# Fitting a minibinder to a sugar-binding protein

How can one small protein satisfy an exposed strand, a hydrophobic helix face and a scattering of charges all at once? That is the problem posed by this site on a sugar ABC transporter substrate-binding protein from Chloroflexota. All structures and binding effects here are computed predictions, not laboratory measurements.

Target sequence: MRNGKRYLIPLQRAAMLMFYARKPFEEAGLEFPTDDWTFDQFMELATKLTNPEKKMYGLQANGNWFRDIGWIRLTGKQEFDQLYDPKKAMFNQPEIVDIVQKMASDVYYKMKIAPTPADLQGGANTIQTGNVAMKYEGPWFFPALNSPQLREDKKNVPFDIVLMPKIGEGKRRHRGWTEGVALLKGDQLQAAWDFASFMAGEEGNKIYSQITGRIPNTSALIENFWLPVVTERFEVKNGKALLEAFNLSEVDVVGGIPRSKMWSEVVKPVGWDPLIGGSATAAEVLPKVDAGLQAMLDEYWKSKQ

Starting binder, 75 residues: GEEPTEIAVYNQDGDAIIVKVRKELVEDPKPPRRLYLSVIEQKYESQIAKLEAEGAPEDEIEAFRVNLADARAER

Predicted starting complex, target first:
């Protein structure tokens, strides 16, 4: 498979950024965030939006490395020596330790601006329930918060989006990717090509973007369909922020070891579980995360000699 | 040969579903739309199953359940 010819046909694009529910800001008398905001301004706003008497939280925390990459990339640092075929795990850098401590632990216990895992039990205290003002999410959250069906049922959350805040001197990198299709083997290759061509074409992109919020693969569809039609369908006013988030994006790490394996075997049990539980600090756990991942990387690369 | 041709439909690197494409599925009166709506549903179902297996936060799983219901309503 790796040595065979394979064409990946690009279909759509995605990126993640900050979602905010409109009502908490309106009820608090606070202005909505703008794309030029800083991390200090974000933290101040999240604090102001937190009100224990009203069971309101400023932020819903991510709870995992796959989403907390969004904070790491804002620092301008990478948790590996390179994002393609990494050889060295590098979570233990001052900027990463600092942001991970804040966003994976302090939000629960020091700042108290995010519902804890206990607070979330039973589906309570989420942005969907009206109890959280801001959440790091992607375009799949357009229908999850404000689809036409949710509005008809009066279960919708009016919202908008904004770029992740600036952190220091970082390049404000976001998390994003392209989605695609690959043809595999079978006796009906022409039918498979016809379907792939449909998915990549104008009609397929419109169907997928309208349902899922994803950014289509051409400038024409972005300008003529996604910006006017898809953003209106979900009542998104700042759709250009998602386009810019993609332009600022970096990929997640890609190599011979799947990210899901790195997560389940090392990063979760060694790093994020203690952080989320409040039982250890990022300074304590991230060197151990590096050690565990480095053992996996060393074994992988030795097998390639 | 009459074996369907498999395609891999990716969200991210290595995160894909496998769809079996047959001539009948793309020659129906509304041919590729029906199949693509089914692919969207399959992607959501796969994501939900993956998140459940990983013990992901309930709100993350619920967001995809809402999306699945919305996609089914489009069919």
């Amino acid at each position: 498979m790796r040595n065979g010819k394979r064409y990946l046909i690009p279909l759509q694009r995605a990126a993640m950024l900050m979602f905010y529910a409109r009502k908490p800001f309106e009820e608090a008398g606070l202005e909505f965030p703008t794309d030029d905001w800083t991390f200090d301004q974000f933290m101040e706003l999240a604090t102001k939006l937190t009100n224990p008497e009203k069971k309101m939280y400023g932020l819903q925390a991510n709870g995992n490395w796959f989403r907390d990459i969004g904070w790491i990339r804002l620092t301008g640092k990478q948790e590996f020596d390179q994002l393609y075929d990494p050889k060295k795990a590098m979570f233990n850098q001052p900027e990463i330790v600092d942001i991970v401590q804040k966003m994976a632990s302090d939000v629960y216990y020091k700042m108290k601006i995010a519902p804890t895992p206990a607070d979330l039990q039973g589906g309570a205290n989420t942005i969907q329930t009206g109890n959280v003002a801001m959440k790091y999410e992607g375009p799949w959250f357009f229908p999850a918060l404000n689809s036409p069906q949710l509005r008809e049922d009066k279960k919708n959350v009016p919202f908008d989006i904004v770029l992740m805040p600036k952190i220091g001197e970082g390049k404000r990198r976001h998390r994003g990717w392209t989605e695609g299709v690959a043809l595999l083997k079978g006796d009906q290759l022409q039918a498979a090509w016809d379907f792939a061509s449909f998915m990549a074409g104008e009609e397929g992109n419109k169907i997928y973007s309208q349902i899922t919020g994803r950014i289509p693969n051409t400038s024409a569809l972005i300008e003529n369909f996604w910006l006017p039609v898809v953003t209106e369908r979900f009542e998104v006013k700042n759709g250009k922020a998602l386009l810019e988030a993609f332009n600022l994006s970096e990929v997640d790490v890609v190599g011979g070891i799947p990210r899901s394996k790195m997560w389940s075997e090392v990063v979760k049990p060694v790093g994020w579980d203690p952080l989320i539980g409040g039982s250890a600090t990022a300074a304590e756990v991230l060197p151990k995360v590096d050690a565990g991942l480095q053992a996996m990387l060393d074994e992988y690369w030795k097998s390639k000699q | 040969g009459e074996e369907p041709t498999e395609i891999a439909v990716y969200n991210q690197d290595g995160d894909a579903i496998i769809v079996k494409v047959r001539k009948e599925l793309v020659e129906d009166p509304k041919p590729p739309r029906r199949l693509y709506l089914s692919v969207i549903e399959q992607k959501y179902e796969s994501q939900i199953a993956k998140l459940e297996a990983e013990g992901a936060p309930e709100d993350e799983i619920e967001a995809f359940r809402v999306n699945l219901a919305d996609a089914r309503a489009e069919r």

Every change is made in the binder, and each mutant is compared with the baseline, the best design so far.

## Mutant 1

Could p.Asp13Val, p.Leu35Val and p.Glu74Trp together boost affinity? The binder's loop residue Asp13 touches target Val254, while its helices set Leu35 against target Phe195 and Glu74 against target Ile211 and Arg233.

No, predicted binding falls sharply. Val13 meets target Asp252 and Arg259, Val35 keeps its partner, and Trp74 replaces a salt bridge to Arg233 with packing. Binder Gln12 also loses its hydrogen bond to Asp252. Lost polar pairings may explain the fall, but no single change can be blamed.

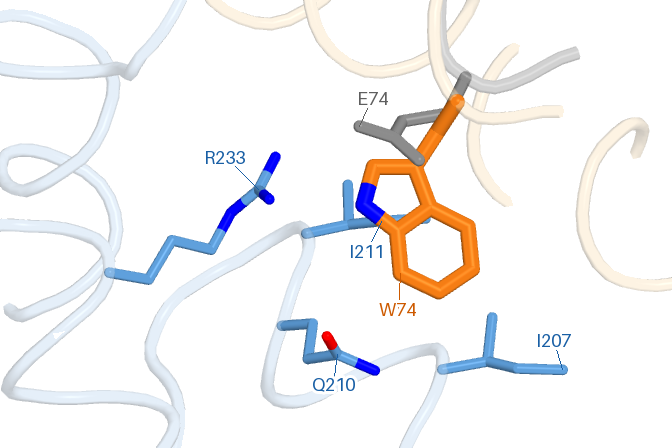
p.Glu74Trp near target Gln210, Ile211 and Arg233, with the old side chain gray, the new one orange and target residues blue. Each close-up shows one of several predicted models, with close polar atoms joined by dashes; the text counts only contacts that most of the models share.

## Mutant 2

What's the verdict on p.Gly1Leu, where the terminal glycine only grazes target Asp187?

Indifferent: no real difference is predicted. Leucine makes equally little contact, so it probably buries little surface.

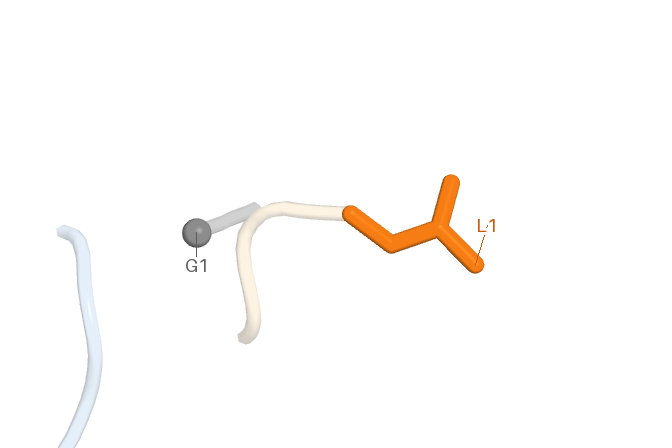
p.Gly1Leu, with the old binder laid onto the new pose and no target residue close enough to draw.

## Mutant 3

Would you keep or drop p.Val9Ile, p.Tyr36Glu and p.Ala63Glu? Strand residue Val9 brushes target Gly180 and Val181. On the binder's helices, Tyr36 nestles among target Phe195, Phe198, Met199, Gly204 and Tyr208, and Ala63 meets target Phe141.

Drop them; predicted binding suffers greatly, and the binder cannot be placed reliably. Putting a charge into the tyrosine's hydrophobic niche is a plausible cause, though the other changes may contribute.

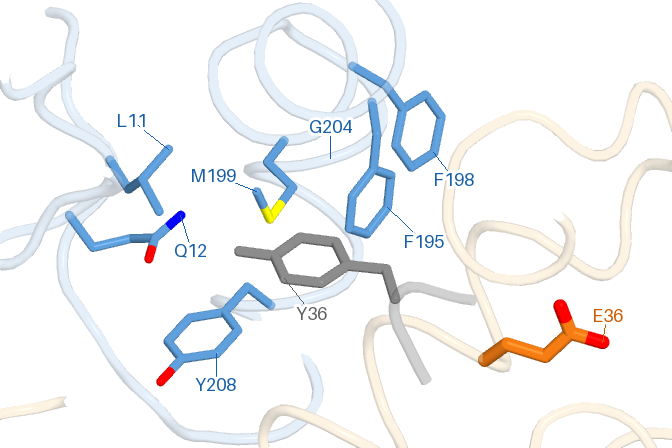
p.Tyr36Glu laid onto the earlier design's pose, among target Phe195, Phe198, Met199 and Tyr208.

## Mutant 4

Is p.Asn67Asp favorable or unfavorable? From binder helix 3, Asn67 hydrogen-bonds to the target backbone at Trp140 and Ala144 and rests on Pro143.

Strongly unfavorable, by prediction. Of those contacts, only the Ala144 bond survives. Aspartate lacks asparagine's hydrogen-bond donor, which may matter in this baseline.

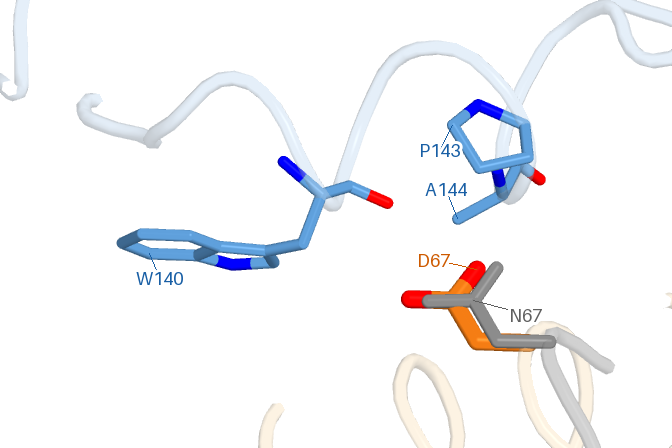
p.Asn67Asp beside target Trp140, Pro143 and Ala144.

## Mutant 5

Could p.Glu2Leu strengthen binding? This loop residue uses its backbone to hydrogen-bond with target Asp187 and Gln188.

Yes, predicted binding improves, and this becomes the baseline. Leu2 lies against Asp187, and binder Val9 gains contact with target Met199. Removing a negative charge beside an aspartate probably eases repulsion.

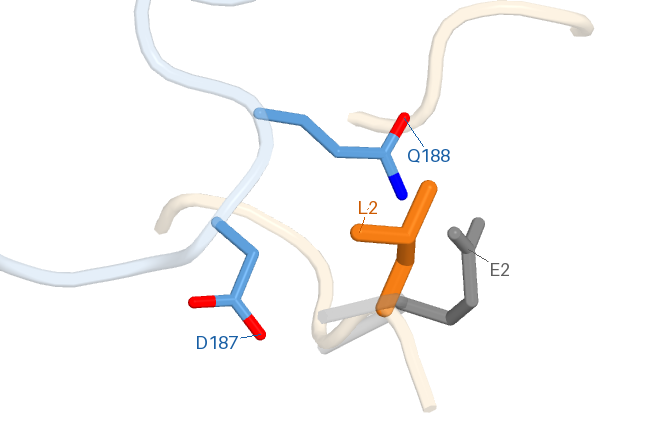
p.Glu2Leu beside target Asp187 and Gln188.

## Mutant 6

How would you judge p.Asp59Ser? In helix 3, Asp59 hydrogen-bonds with target Gln60 and Gln128, touches Thr126 and forms a salt bridge with Lys135.

Predicted binding hardly moves, so the baseline stays. Ser59 retains only the Gln60 bond. Perhaps the salt bridge barely repays the cost of stripping water from its charges.

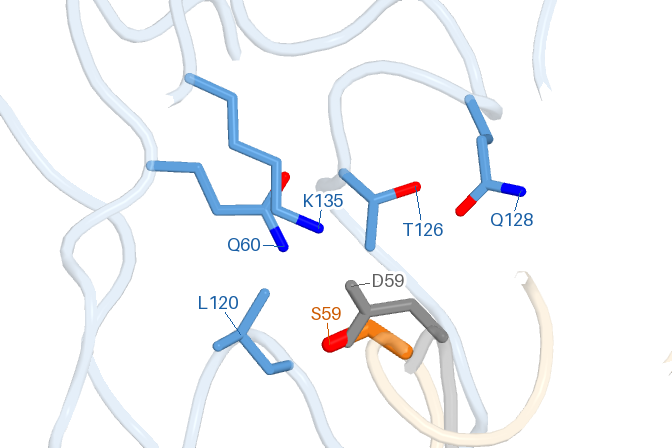
p.Asp59Ser among target Gln60, Thr126, Gln128 and Lys135.

## Mutant 7

Would you keep p.Val66Leu, which enlarges a helix 3 residue resting on target Ala144 and Leu150?

Drop it; modelled binding weakens. Leu66 keeps Ala144 but loses Leu150, and neighboring binder Asn67 loses its hold on target Pro143 and Ala144. Leucine's longer reach may fit poorly here.

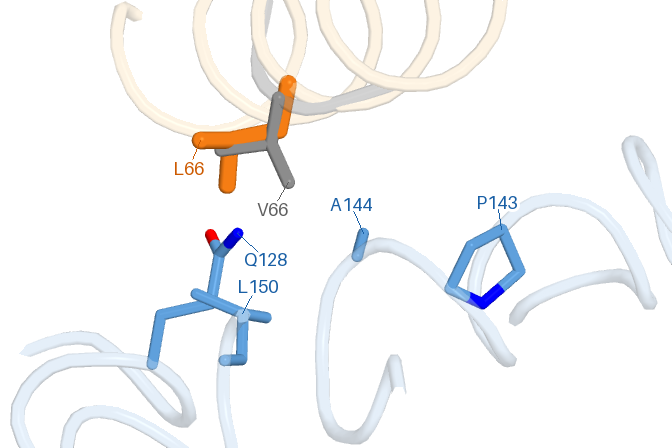
p.Val66Leu near target Pro143, Ala144 and Leu150.

## Mutant 8

Does p.Ile7Gln help or hurt? From the binder's first strand, Ile7 tucks against target Val181, Leu183 and Phe195.

It hurts predicted binding badly. Gln7 only skims the target, and binder Leu2 and Glu3 lose their contacts with target Asp187. A polar amide is presumably a poor substitute for hydrocarbon in this greasy patch.

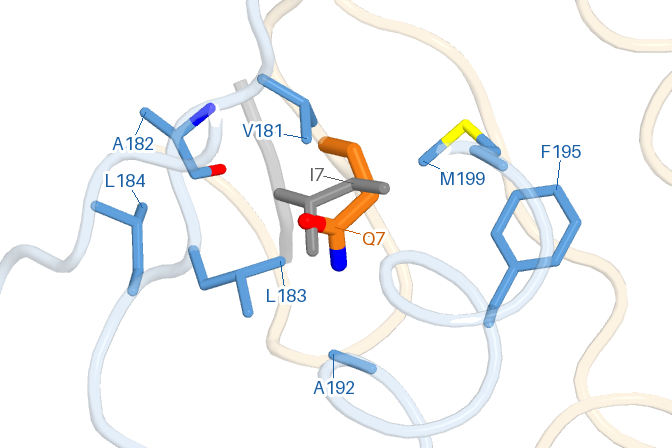
p.Ile7Gln among target Val181, Leu183, Ala192 and Phe195.

## Mutant 9

Could p.Ala8Leu raise affinity? On the same strand, Ala8 pairs backbone to backbone with target Ala182 and touches Leu184.

No, computed binding is far weaker. The backbone pairing persists, but the Leu184 contact disappears, as does the bond from binder Gln12 to target Asp252. The extra bulk may unsettle the strand.

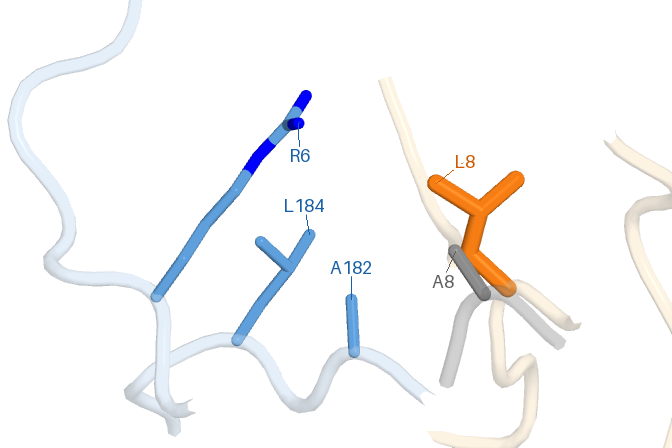
p.Ala8Leu beside target Arg6, Ala182 and Leu184.

## Mutant 10

What's the verdict on p.Gln12Lys? At the strand's end, Gln12 lies on target Trp177 and hydrogen-bonds to Arg175 and Asp252.

Unfavorable: much weaker binding is predicted. Lys12 keeps the tryptophan contact but loses both bonds. An amide can both donate and accept hydrogen bonds, whereas lysine only donates and may be repelled by the arginine.

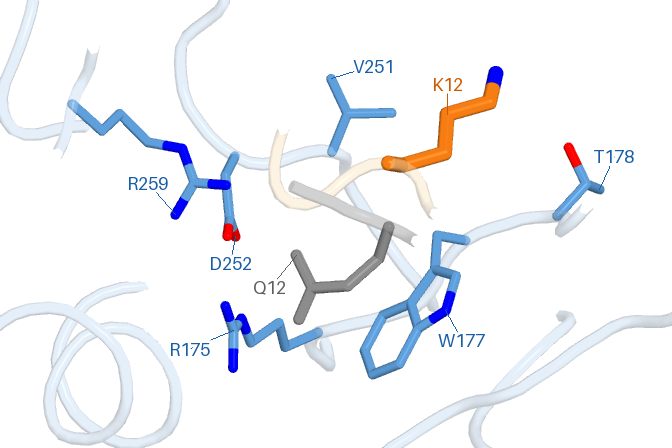
p.Gln12Lys among target Arg175, Trp177 and Asp252.

## Mutant 11

Would you keep or drop p.Pro32Val, p.Leu35Phe and p.Asp59Ser? In helix 2, Pro32 touches target Phe195 and Phe198, and Leu35 shares Phe195. Binder Asp59 engages target Gln60, Thr126, Gln128 and Lys135.

Keep them; predicted binding improves, and all three enter the baseline. Val32 and Phe35 retain those aromatic partners, Ser59 holds only Gln60, and binder Lys43 gains a salt bridge to target Glu179. Since the serine alone was neutral, a better fit of helix 2 is the likelier cause, though its two changes cannot be separated.

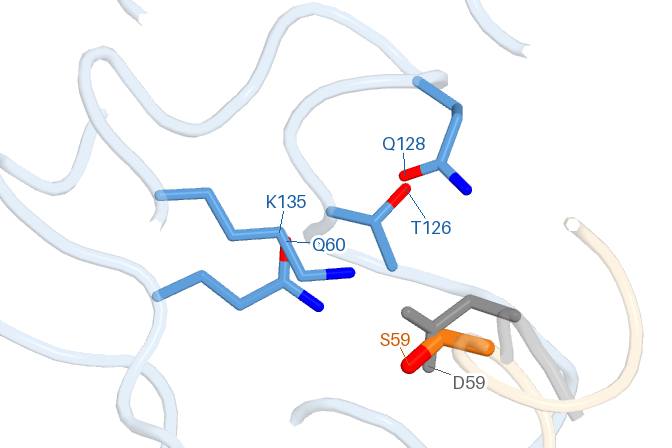
p.Asp59Ser near target Gln60, Thr126, Gln128 and Lys135.

## Mutant 12

Are p.Glu3Gln, p.Asn67Asp and p.Glu74Val favorable or unfavorable together? Glu3 bonds through its backbone to target Asp187, Asn67 bonds to target Trp140 and Ala144, and Glu74 pairs with target Arg233.

Neither; the prediction is neutral, and the baseline stands. Gln3 preserves the backbone bonds, Asp67 contacts target Pro143 and Ala144, and Val74 trades the salt bridge for packing against target Ile211. Asp67 was very costly in mutant 4, so its effect seems to depend on context; the contacts do not show why.

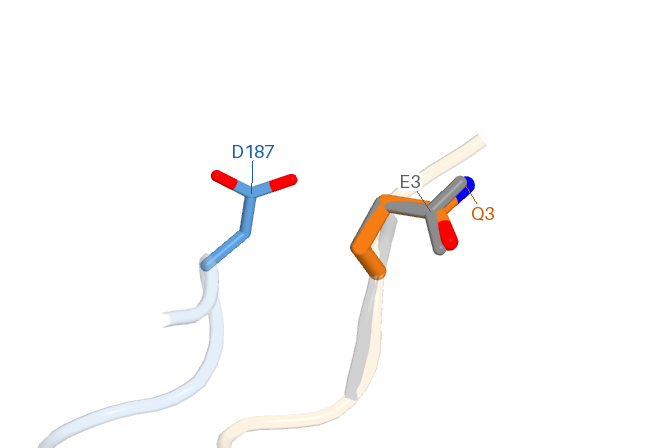
p.Glu3Gln beside target Asp187.

## Mutant 13

Could p.Leu2Asn, p.Ile40Glu and p.Glu54Ala tighten binding? Leu2 touches target Asp187. In helix 2, Ile40 sits against target Tyr208 and Ile211, while Glu54 only brushes target Phe66, Ser260 and Lys268.

No, predicted binding is far worse, and no dependable arrangement of the complex emerges. A charge replacing hydrophobic Ile40 is the leading suspect, but this mutant does not isolate it.

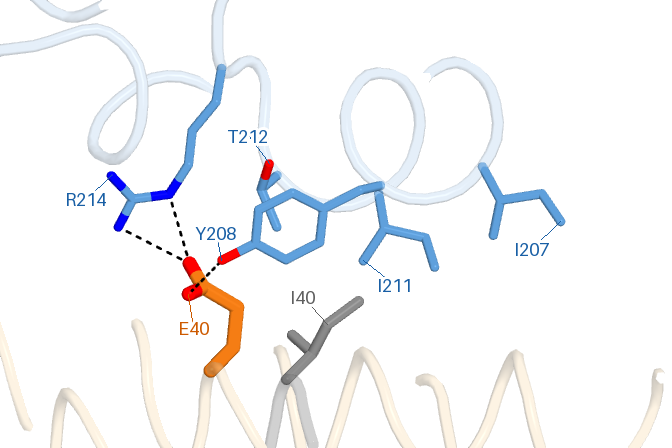
p.Ile40Glu with target Ile207, Tyr208 and Ile211.

## Mutant 14

What do you make of p.Pro57Asp, at a loop position with no lasting target contact?

No real difference is predicted. Asp57 just reaches target Gln60, and although its binder neighbors gain contacts, these apparently add little.

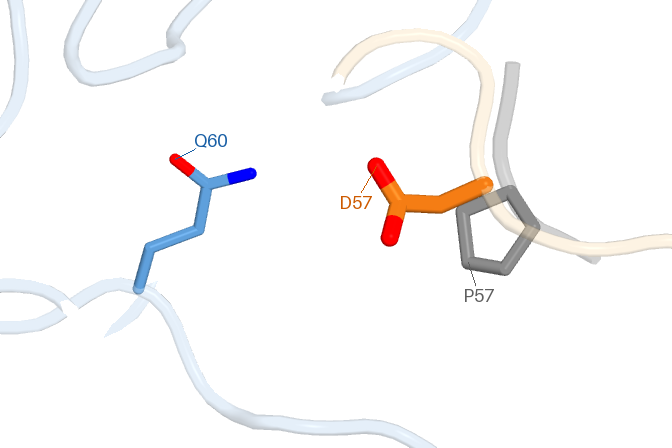
p.Pro57Asp near target Gln60.

## Mutant 15

Would you keep p.Asp70Asn, where helix 3 lightly touches target Pro143, Ser147 and Gln149?

Either way, predicted binding doesn't shift, so the baseline remains. Asn70 hydrogen-bonds to Ser147 and the Pro143 backbone. Losses elsewhere, including the bond from binder Asn11 to target Trp177, may offset that gain.

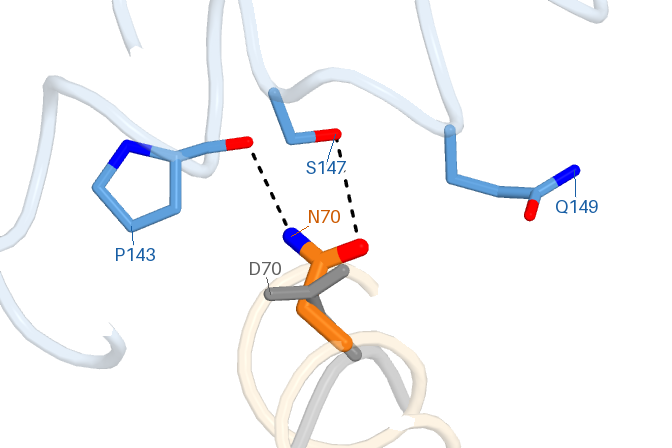
p.Asp70Asn beside target Pro143, Ser147 and Gln149.

## Mutant 16

Is p.Leu2Pro favorable or unfavorable, given that Leu2 rests on target Asp187?

Neither, by prediction. Proline makes only glancing contact with target Asp187 and Gln188. This suggests that mutant 5 owes more to removing glutamate than to leucine's packing.

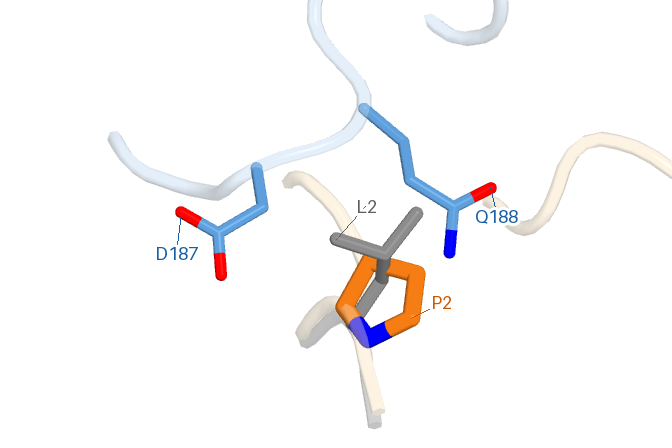
p.Leu2Pro beside target Asp187 and Gln188.

## Mutant 17

Could p.Val66Ile boost affinity? In this baseline, Val66 only skims target Ala144 and Leu150.

No, binding is expected to stay level. Ile66 sits loosely by target Pro143 and Ala144. Its valine-like branching may suit the position better than leucine's, although the two are tested on different baselines.

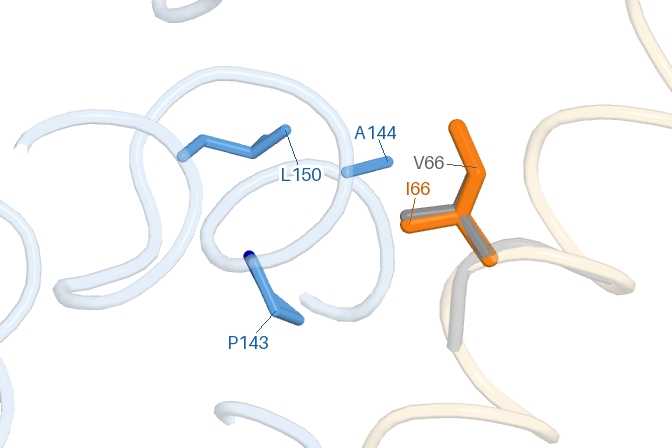
p.Val66Ile near target Pro143, Ala144 and Leu150.

## What does this target want?

The best design is mutant 11, carrying p.Glu2Leu, p.Pro32Val, p.Leu35Phe and p.Asp59Ser. It is predicted to bind far better than the starting design.

Final sequence: GLEPTEIAVYNQDGDAIIVKVRKELVEDPKPVRRFYLSVIEQKYESQIAKLEAEGAPESEIEAFRVNLADARAER

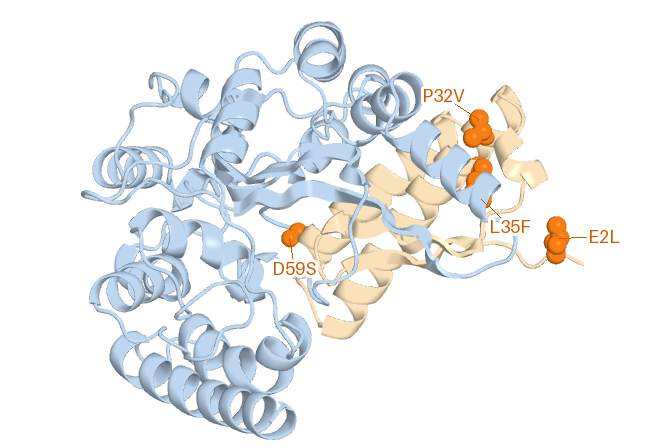
The final complex, with the target pale blue, the binder pale orange and side chains that differ from the start as orange spheres.

The predictions favor a binder strand paired with the target backbone from Gly180 to Lys185. That strand does best with hydrophobic Ile7, small Ala8 and the amide of Gln12, preceded by an uncharged residue at position 2.

They also favor a nonpolar face on binder helix 2, where Val32, Phe35, Tyr36, Val39 and Ile40 cover the patch around target Phe195 and Tyr208. On binder helix 3, Asn67 and a beta-branched residue at 66 are the safer choices, while binder positions 1, 57, 59 and 70 tolerate the changes tried.

The predictions argue against polarity at binder position 7, bulk at 8, positive charge at 12 and leucine at 66. Less certainly, because the evidence comes from combined changes, they also discourage acidic residues at 36 and 40.